Mutating an antibody Fv against Enhancer of rudimentary homolog

The target was Enhancer of rudimentary homolog from Oppiidae, possibly a single domain of the protein. All structures and effects described here came from structure prediction, not measurement, and real binding may differ. Residues are numbered sequentially along each chain, not by an antibody scheme.

Target sequence: MAQTAHTVLLVQASGLDTRQYSDYDSLNDALQGICHMYEQHLKKMFPKDTEIQYDLSQLFEYIDALTDLSLLVFKRATHSYAPQTKEWIKEKLYMLLRTDTNKSDG

Starting design: VH: DVQLQESGPSLVKPSQTLSLTCSVTGDSKRSLTWSWIRKFPGNRLEYMGYVSISGSTNYNPSLKSRISITRDTSKNQYYLDLNSVTTEDTATYYCANGFGAYWGQGTLVTVSA VL: DIVLTQSPATLSVTPGNSVSLSCRASQSVSFEVHWYQQKSHESPRLLIKYADIRESGIPSRFRGRGRGTRFRLSINSVETEDFGMYFCQQRVSPNRTFGGGTKLEIK

The predicted pose of the binder on its target:
């Protein structure tokens, strides 16, 4: 049974006027929220496409191009939010979203 | 699939600006960044930088004062400008999509007087 | 810059044998190492992305592994078309550096 941890998502796509904040009931919801943010970007860039398909490298190139991306994950043990970097987020997304059957992970 | 082709001069004089074009054809809309890489004599590869679909850039810090990577989305073209070249900039220049799945064939640029 | 050291510089192998190529980073690059093959007079070809994910169309005899500072590319049962240069690349730092390469040649 996975515990929920309230998670704040901080995004800055470019200049300071692009900073956005959102929150989620859990880390996994926040990670899915990052994927949905990318999917909305694709819908804006390709409005005539009826299907949204992408792989991990495309998502990570999008993330790399953001000026800032971080999470604040609530920790019950300390009653505080632990900040998590773009690199940490990419590793969690790598673990969550791998669909490649390459067994080197295993 | 995606095809990339570099074009531009093969000979550039020292102190001039090297300007190259990457022309992209095929189904390229999944690529978010477009990169320039060069290969020096002696088989050394050097990342130069990328431009993203949003217009943001990432440059090799050693080149940051002389490099500009731009795009024209209506022509599906990506441009490299490298200012103040020297003979040490002689290399084969490649464009590639950002995750490196597709590369152009490369164009040799010689810098000499 | 993050320095990637590839070894050996040259590896001679008889087709059918297996090899392992090394890429060592001067500091942690997590999982962000990518492997390319470049044959004579050709452009680089992406083999492995993110340490261990094969690019589409790459034969299963190519396998990547590693994390942190030590990475390997394995080629099981080398075939004659596999000879050429192999480069690793990291994408953690703004300068996405390549290793110096390993030449795989016929023994």
């Amino acid at each position: 049974m996975a515990q929920t941890a309230h998670t704040v998502l901080l995004v800055q796509a470019s200049g300071l006027d692009t900073r956005q904040y959102s929150d989620y009931d859990s880390l996994n919801d926040a990670l899915q929220g990052i994927c949905h943010m990318y999917e909305q970007h694709l819908k804006k860039m390709f409005p005539k496409d009826t299907e949204i398909q992408y792989d991990l490298s495309q998502l990570f190139e999008y993330i790399d191009a953001l000026t800032d991306l971080s999470l604040l994950v609530f920790k019950r043990a300390t009653h505080s939010y632990a900040p998590q970097t773009k690199e940490w987020i990419k590793e969690k997304l790598y673990m969550l979203l791998r669909t490649d059957t390459n067994k080197s992970d295993g | 699939d995606v095809q990339l082709q570099e074009s531009g001069p093969s000979l550039v004089k020292p102190s001039q600006t090297l300007s190259l074009t990457c022309s992209v054809t095929g189904d390229s809309k999944r690529s978010l960044t477009w990169s320039w890489i060069r290969k020096f004599p002696g088989n050394r590869l050097e990342y130069m930088g990328y431009v993203s679909i949003s217009g943001s850039t990432n440059y090799n810090p050693s080149l940051k004062s002389r490099i500009s990577i731009t795009r024209d989305t209506s022509k599906n073209q990506y441009y490299l400008d490298l200012n103040s070249v020297t003979t040490e900039d002689t290399a084969t220049y490649y464009c590639a999509n950002g995750f490196g799945a597709y590369w152009g064939q490369g164009t040799l640029v010689t810098v000499s007087a | 810059d993050i320095v990637l050291t590839q070894s050996p510089a040259t590896l001679s192998v008889t087709p059918g044998n297996s090899v392992s190529l090394s890429c060592r980073a001067s500091q942690s690059v997590s999982f962000e190492v990518h492997w390319y093959q470049q044959k004579s007079h050709e452009s680089p070809r992406l083999l492995i992305k993110y340490a261990d994910i094969r690019e589409s169309g790459i034969p299963s005899r190519f396998r990547g592994r590693g994390r942190g500072t030590r990475f390997r590319l394995s080629i099981n049962s080398v075939e004659t078309e596999d000879f050429g240069m192999y480069f690793c690349q990291q994408r953690v730092s703004p300068n996405r550096t390549f290793g110096g390469g390993t030449k795989l040649e016929i023994k």

The Fv sat on a largely helical surface. In CDR-H1, heavy-chain Lys29 lay against target Phe46, Arg30 hydrogen-bonded to the backbone of target Gln53, and Leu32 and Thr33 met target Glu61. Heavy-chain Phe99 rested on target Ser57. Light-chain Phe31 and Tyr50 shared target Phe60, while light-chain Glu32, Lys49, Arg67 and Arg96 formed salt bridges with target Lys90, Asp55, Glu91 and Asp64, respectively. Each step was compared with the working design, the best one so far.

The first step was heavy-chain Ile53→Leu, at a CDR-H2 position with no steady target contact. Predicted binding was about the same. Leucine found no partner either, while elsewhere heavy-chain Arg30 gained a salt bridge to target Asp49 and light-chain Arg96 lost its own. The mutation was not kept.

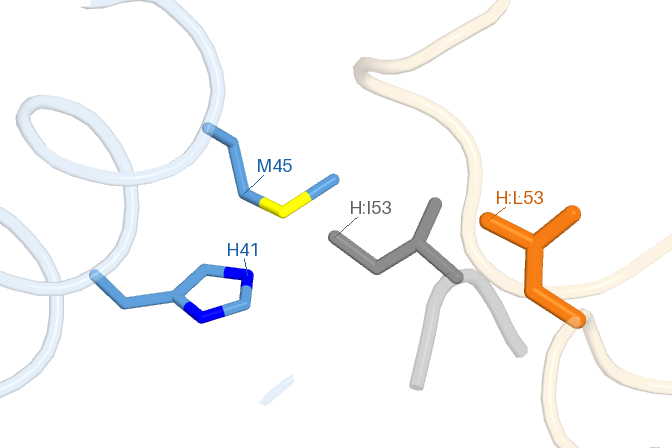
Heavy-chain Ile53→Leu near target His41 and Met45, with the old side chain gray, the new one orange and target residues blue. Here and below, any dashes link polar atoms that lie close in one sampled model; only those that persist from model to model count as bonds in the text.

Light-chain Asp52→Tyr replaced a CDR-L2 residue that hydrogen-bonded to target Tyr94. It was computed to be neutral and was set aside. The ring only grazed target Tyr94 and Arg98, so the original bond was perhaps dispensable, or offset by new hydrogen bonds elsewhere.

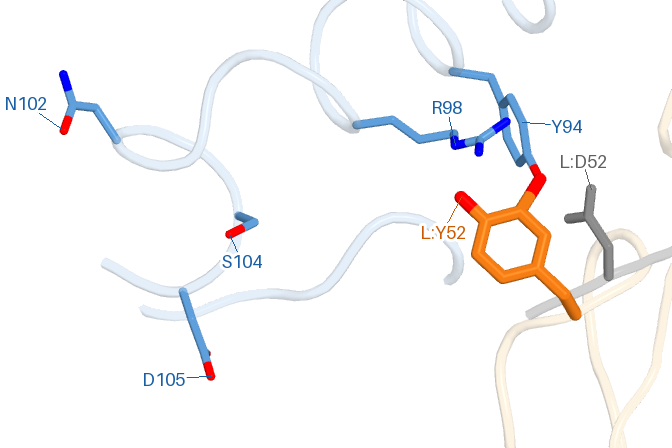
Light-chain Asp52→Tyr with target Tyr94 and Arg98.

In CDR-H3, heavy-chain Gly98→Asn added a side chain where glycine just brushed target Glu61. The variant was neither a better nor a poorer predicted binder. Asparagine made the same faint contact, apparently adding little, and glycine stayed.

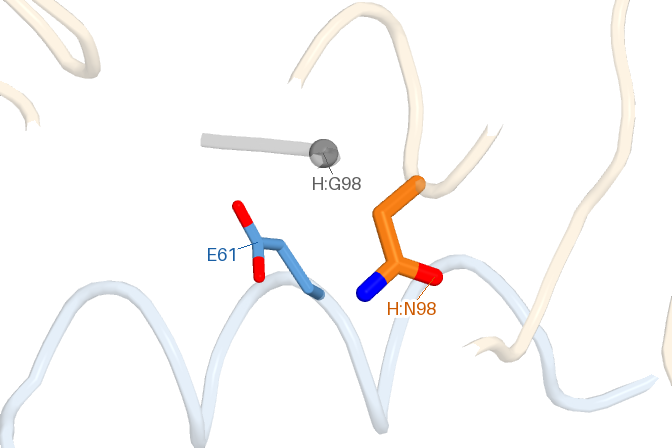
Heavy-chain Gly98→Asn beside target Glu61.

Heavy-chain Leu32→Trp enlarged a residue that lay against target Glu61 and Tyr62. Predicted binding hardly moved. Tryptophan kept both partners and reached target His41, suggesting that the site had room for bulk but did not reward it. Leucine was retained.

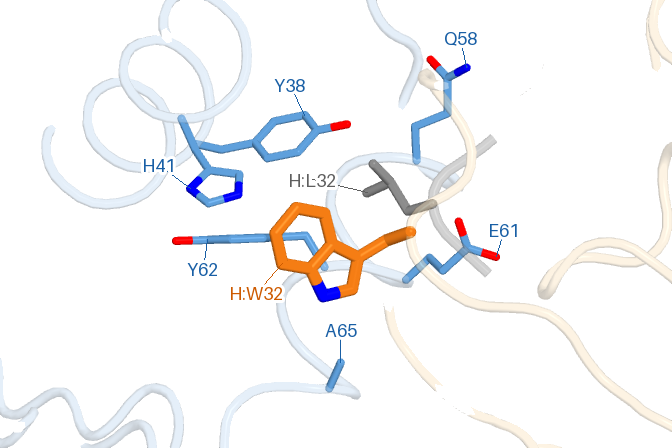
Heavy-chain Leu32→Trp among target His41, Glu61 and Tyr62.

Next came light-chain Phe31→Leu in CDR-L1, where the ring touched target Phe60, Lys90, Glu91 and Tyr94. This was predicted to leave binding much as it was, and was not adopted. Leucine contacted target Tyr94 and Arg98 instead, and heavy-chain Ser54 picked up target Ser14 and Ala65, which may have compensated for the ring.

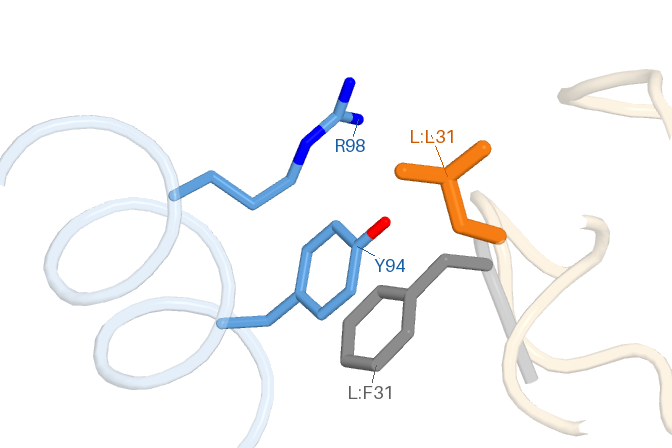
Light-chain Phe31→Leu with target Tyr94 and Arg98, the old binder overlaid on the new pose.

Heavy-chain Tyr50→His altered a CDR-H2 residue in marginal contact with target Asp64. The computed effect was negligible. Histidine had no steady partner, and the salt bridge from light-chain Arg96 to target Asp64 disappeared at no evident cost. Tyrosine remained.

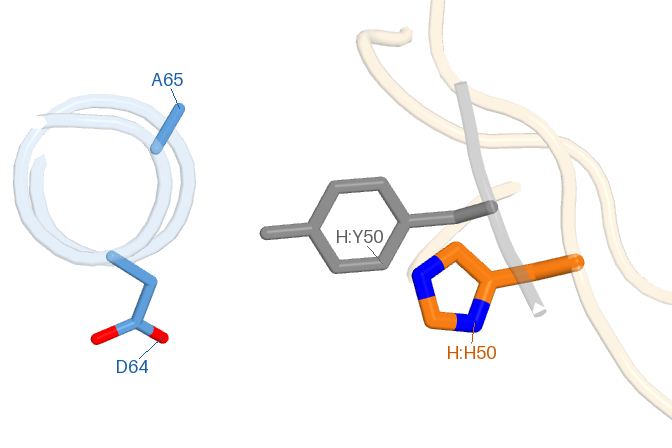
Heavy-chain Tyr50→His near target Asp64 and Ala65.

Heavy-chain Leu32→Met returned to the leucine on target Glu61 and Tyr62. Predicted binding was essentially unchanged. Methionine added target His41 and a backbone hydrogen bond to target Glu61, but was not kept. Leucine, tryptophan and methionine thus seemed interchangeable as hydrophobic cover here.

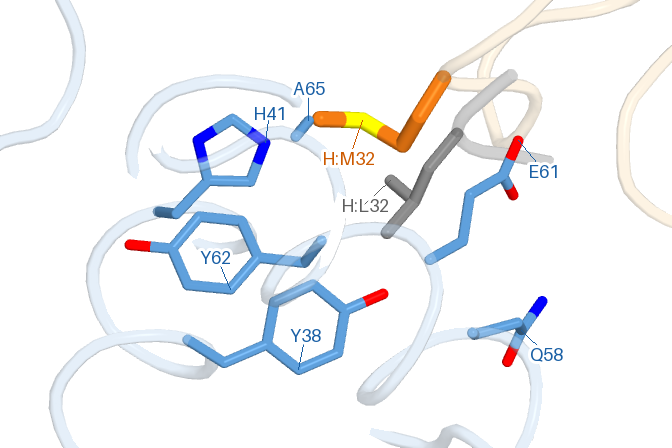
Heavy-chain Leu32→Met among target His41, Glu61 and Tyr62.

Heavy-chain Ser31→Gly removed a CDR-H1 side chain that had no lasting contact with the target. It was predicted neither to boost nor to diminish binding. Glycine made no contact either, and any added loop flexibility seemed unimportant. Serine stayed.

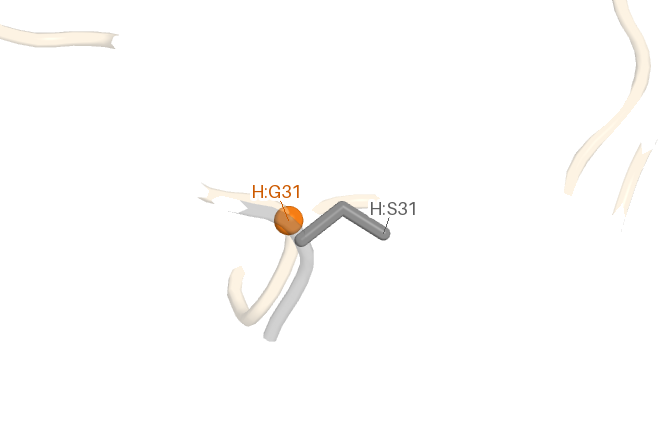
Heavy-chain Ser31→Gly, with no target residue close enough to be drawn.

In CDR-L3, light-chain Arg96→Tyr replaced the salt-bridge partner of target Asp64. The result was a comparable predicted binder, and it was not carried forward. Tyrosine did not engage the target, a further sign that this ion pair contributed little.

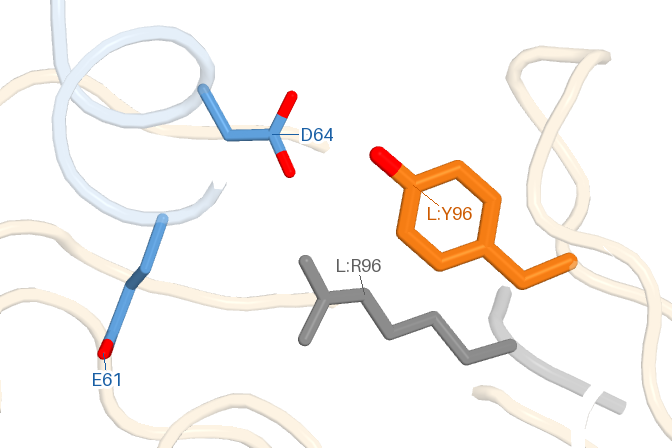
Light-chain Arg96→Tyr near target Glu61 and Asp64.

Heavy-chain Gly98→Asn + light-chain Asp52→Asn changed both the glycine skimming target Glu61 and the aspartate bonded to target Tyr94. Together they were computed to be neutral. Heavy-chain Asn98 now rested on target Glu61, and light-chain Asn52 preserved the hydrogen bond, but light-chain Lys49 and Arg96 lost their salt bridges. Gains and losses may have cancelled, and neither mutation was kept.

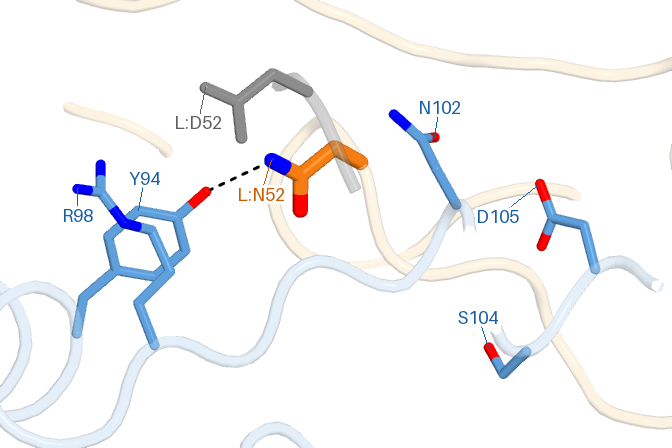
Light-chain Asp52→Asn with target Tyr94 and Arg98.

Light-chain Arg54→Thr changed a CDR-L2 residue that had no steady hold on the target. It was predicted to improve binding and entered the working design. Threonine made no contact either. The gains were on the other chain, where heavy-chain Leu32 reached target Ala65 and heavy-chain Ser54 met target Ser14 and the Ala65 backbone. Similar Ser54 contacts had appeared in neutral steps, so the contacts did not clearly explain the result.

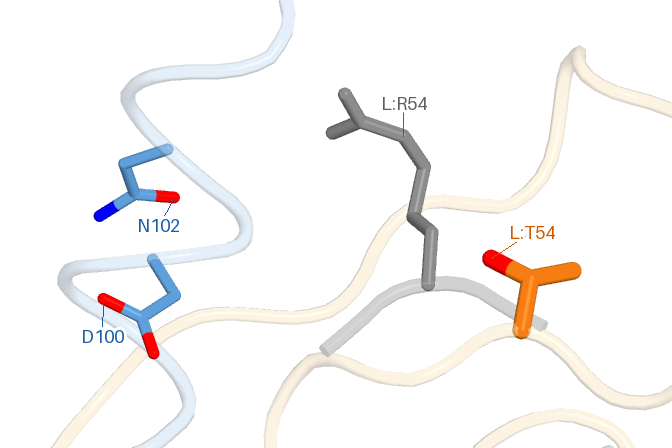
Light-chain Arg54→Thr near target Asp100 and Asn102.

The following step was heavy-chain Gly98→Tyr + light-chain Val92→Lys, whose original residues lightly touched target Glu61 and Glu87, respectively. Predicted binding was stronger, and both were carried forward. Tyrosine lay against target Glu61 and Asp64 and hydrogen-bonded to Asp64, while lysine packed against target Glu87. Heavy-chain Leu32 and Thr33 gave up contacts with target Ala65, and Thr33 its hydrogen bond to target Glu61. A ring bearing a hydrogen-bond donor and a positive side chain both plausibly suited these acidic sites, but this step could not divide the credit.

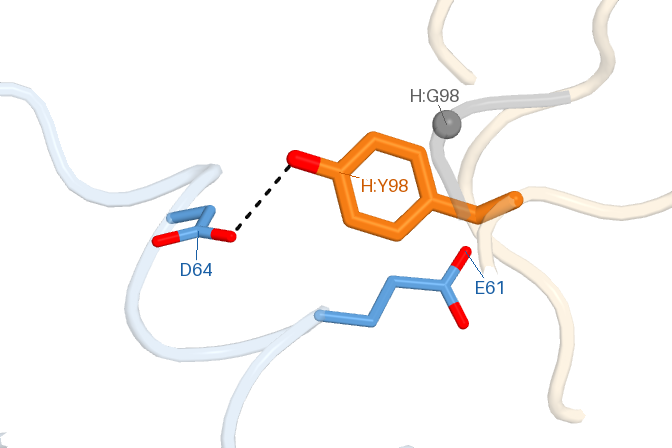
Heavy-chain Gly98→Tyr with target Glu61 and Asp64.

Heavy-chain Phe99→Ser shrank a CDR-H3 residue that by then covered target Ser57 and Gln58. The mutation was computed to be favorable and was kept. Serine scarcely reached target Ser57, but neighboring heavy-chain Tyr98 now extended onto target Phe60. Removing a bulky ring from a polar patch may have let the tyrosine settle more fully.

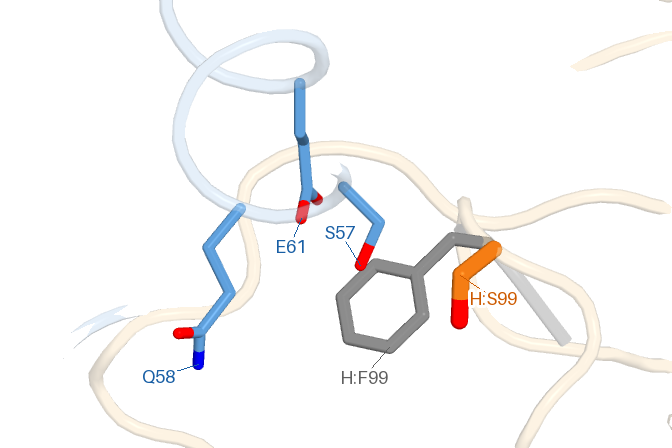
Heavy-chain Phe99→Ser with target Ser57, Gln58 and Glu61.

Heavy-chain Tyr98→Phe took the hydroxyl from the residue that contacted target Phe60, Glu61 and Asp64 and hydrogen-bonded to the last. This gave a poorer predicted binder, so tyrosine stayed. Phenylalanine held only target Glu61. Heavy-chain Arg30 also lost target Leu42, and light-chain Arg96 its salt bridge. The hydroxyl's bond to the carboxylate probably anchored the ring in place.

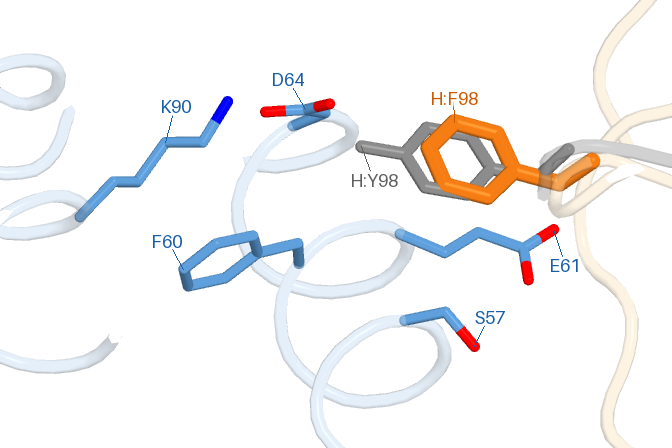
Heavy-chain Tyr98→Phe with target Phe60, Glu61 and Asp64.

Back in CDR-H1, heavy-chain Lys29→Arg exchanged one basic residue for another against target Phe46. It was predicted to boost binding and joined the working design. Arginine had the same partner, so the contacts offered no clear explanation, although a flat guanidinium group can stack well on an aromatic ring.

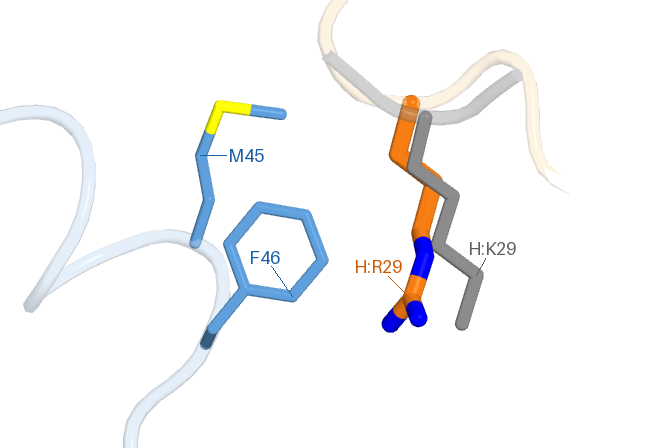
Heavy-chain Lys29→Arg with target Met45 and Phe46.

Heavy-chain Tyr98→Gly restored the starting residue in place of the ring spanning target Phe60, Glu61 and Asp64. Predicted binding was far weaker, and the reversion was rejected. Glycine only grazed target Glu61, and heavy-chain Arg30 let go of target Leu42 and Gln58. Heavy-chain Arg29 gained target Met45 and heavy-chain Thr33 regained its bond to target Glu61, without making up the loss. With light-chain Lys92 still present, this showed that the tyrosine mattered in its own right, probably through both ring and hydroxyl.

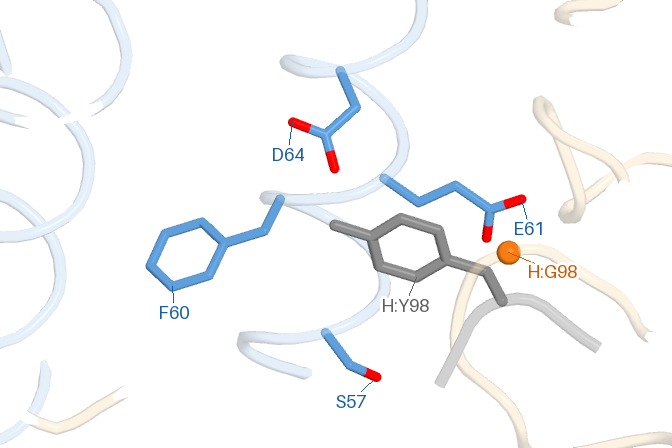
Heavy-chain Tyr98→Gly with target Phe60, Glu61 and Asp64.

Heavy-chain Arg29→Thr put a short, uncharged residue where arginine lay on target Phe46. It was predicted to impair binding severely, and arginine was retained. Threonine still touched target Phe46, but heavy-chain Arg30 traded its contacts with target Leu42 and Gln58 for a salt bridge to target Asp49. A long, basic side chain at position 29 may have helped hold the loop where its neighbor could reach them.

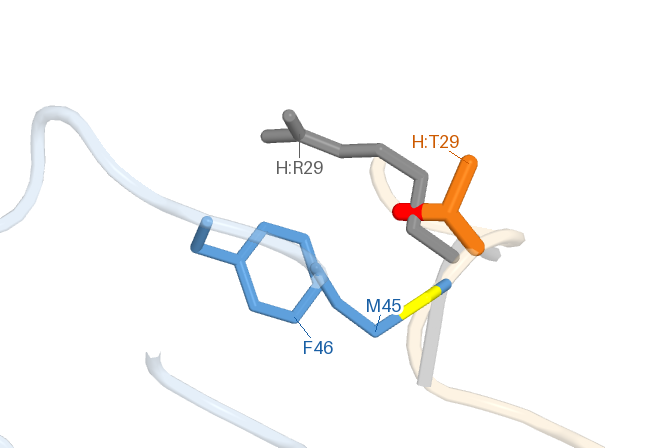
Heavy-chain Arg29→Thr with target Met45 and Phe46.

The best design overall carried heavy-chain Lys29→Arg + Gly98→Tyr + Phe99→Ser and light-chain Arg54→Thr + Val92→Lys. It was a far better predicted binder than the starting design, and its interface was modelled with confidence.

Final design: VH: DVQLQESGPSLVKPSQTLSLTCSVTGDSRRSLTWSWIRKFPGNRLEYMGYVSISGSTNYNPSLKSRISITRDTSKNQYYLDLNSVTTEDTATYYCANYSGAYWGQGTLVTVSA VL: DIVLTQSPATLSVTPGNSVSLSCRASQSVSFEVHWYQQKSHESPRLLIKYADITESGIPSRFRGRGRGTRFRLSINSVETEDFGMYFCQQRKSPNRTFGGGTKLEIK

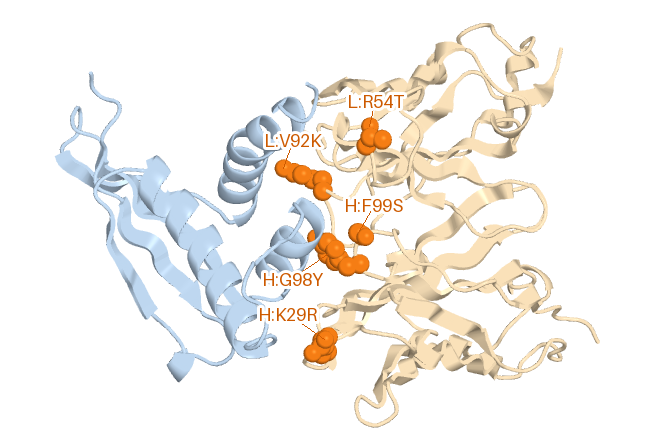
The whole final complex, with the target pale blue, the binder pale orange and side chains that differ from the start shown as orange spheres.

On this target, the predictions favored two heavy-chain anchors. One was tyrosine at position 98, lying across target Phe60, Glu61 and Asp64 and hydrogen-bonding to Asp64, with a small polar serine beside it at 99. The other was arginine at 29 on target Phe46, next to Arg30 reaching target Leu42, Gln53 and Gln58. Heavy-chain position 32 accepted each hydrophobic side chain tried over target Glu61 and Tyr62.

On the light chain, Phe31 and Tyr50 covered target Phe60 and Tyr94 amid several salt bridges, though Phe31, Asp52 and Arg96 could each be replaced in the starting design at little predicted cost. Threonine was favored over arginine at light-chain 54 for unclear reasons, and light-chain Lys92 was never tested alone. The predictions argued against glycine or phenylalanine at heavy-chain 98, a bulky ring at 99 beside the tyrosine, and a short, uncharged residue at 29.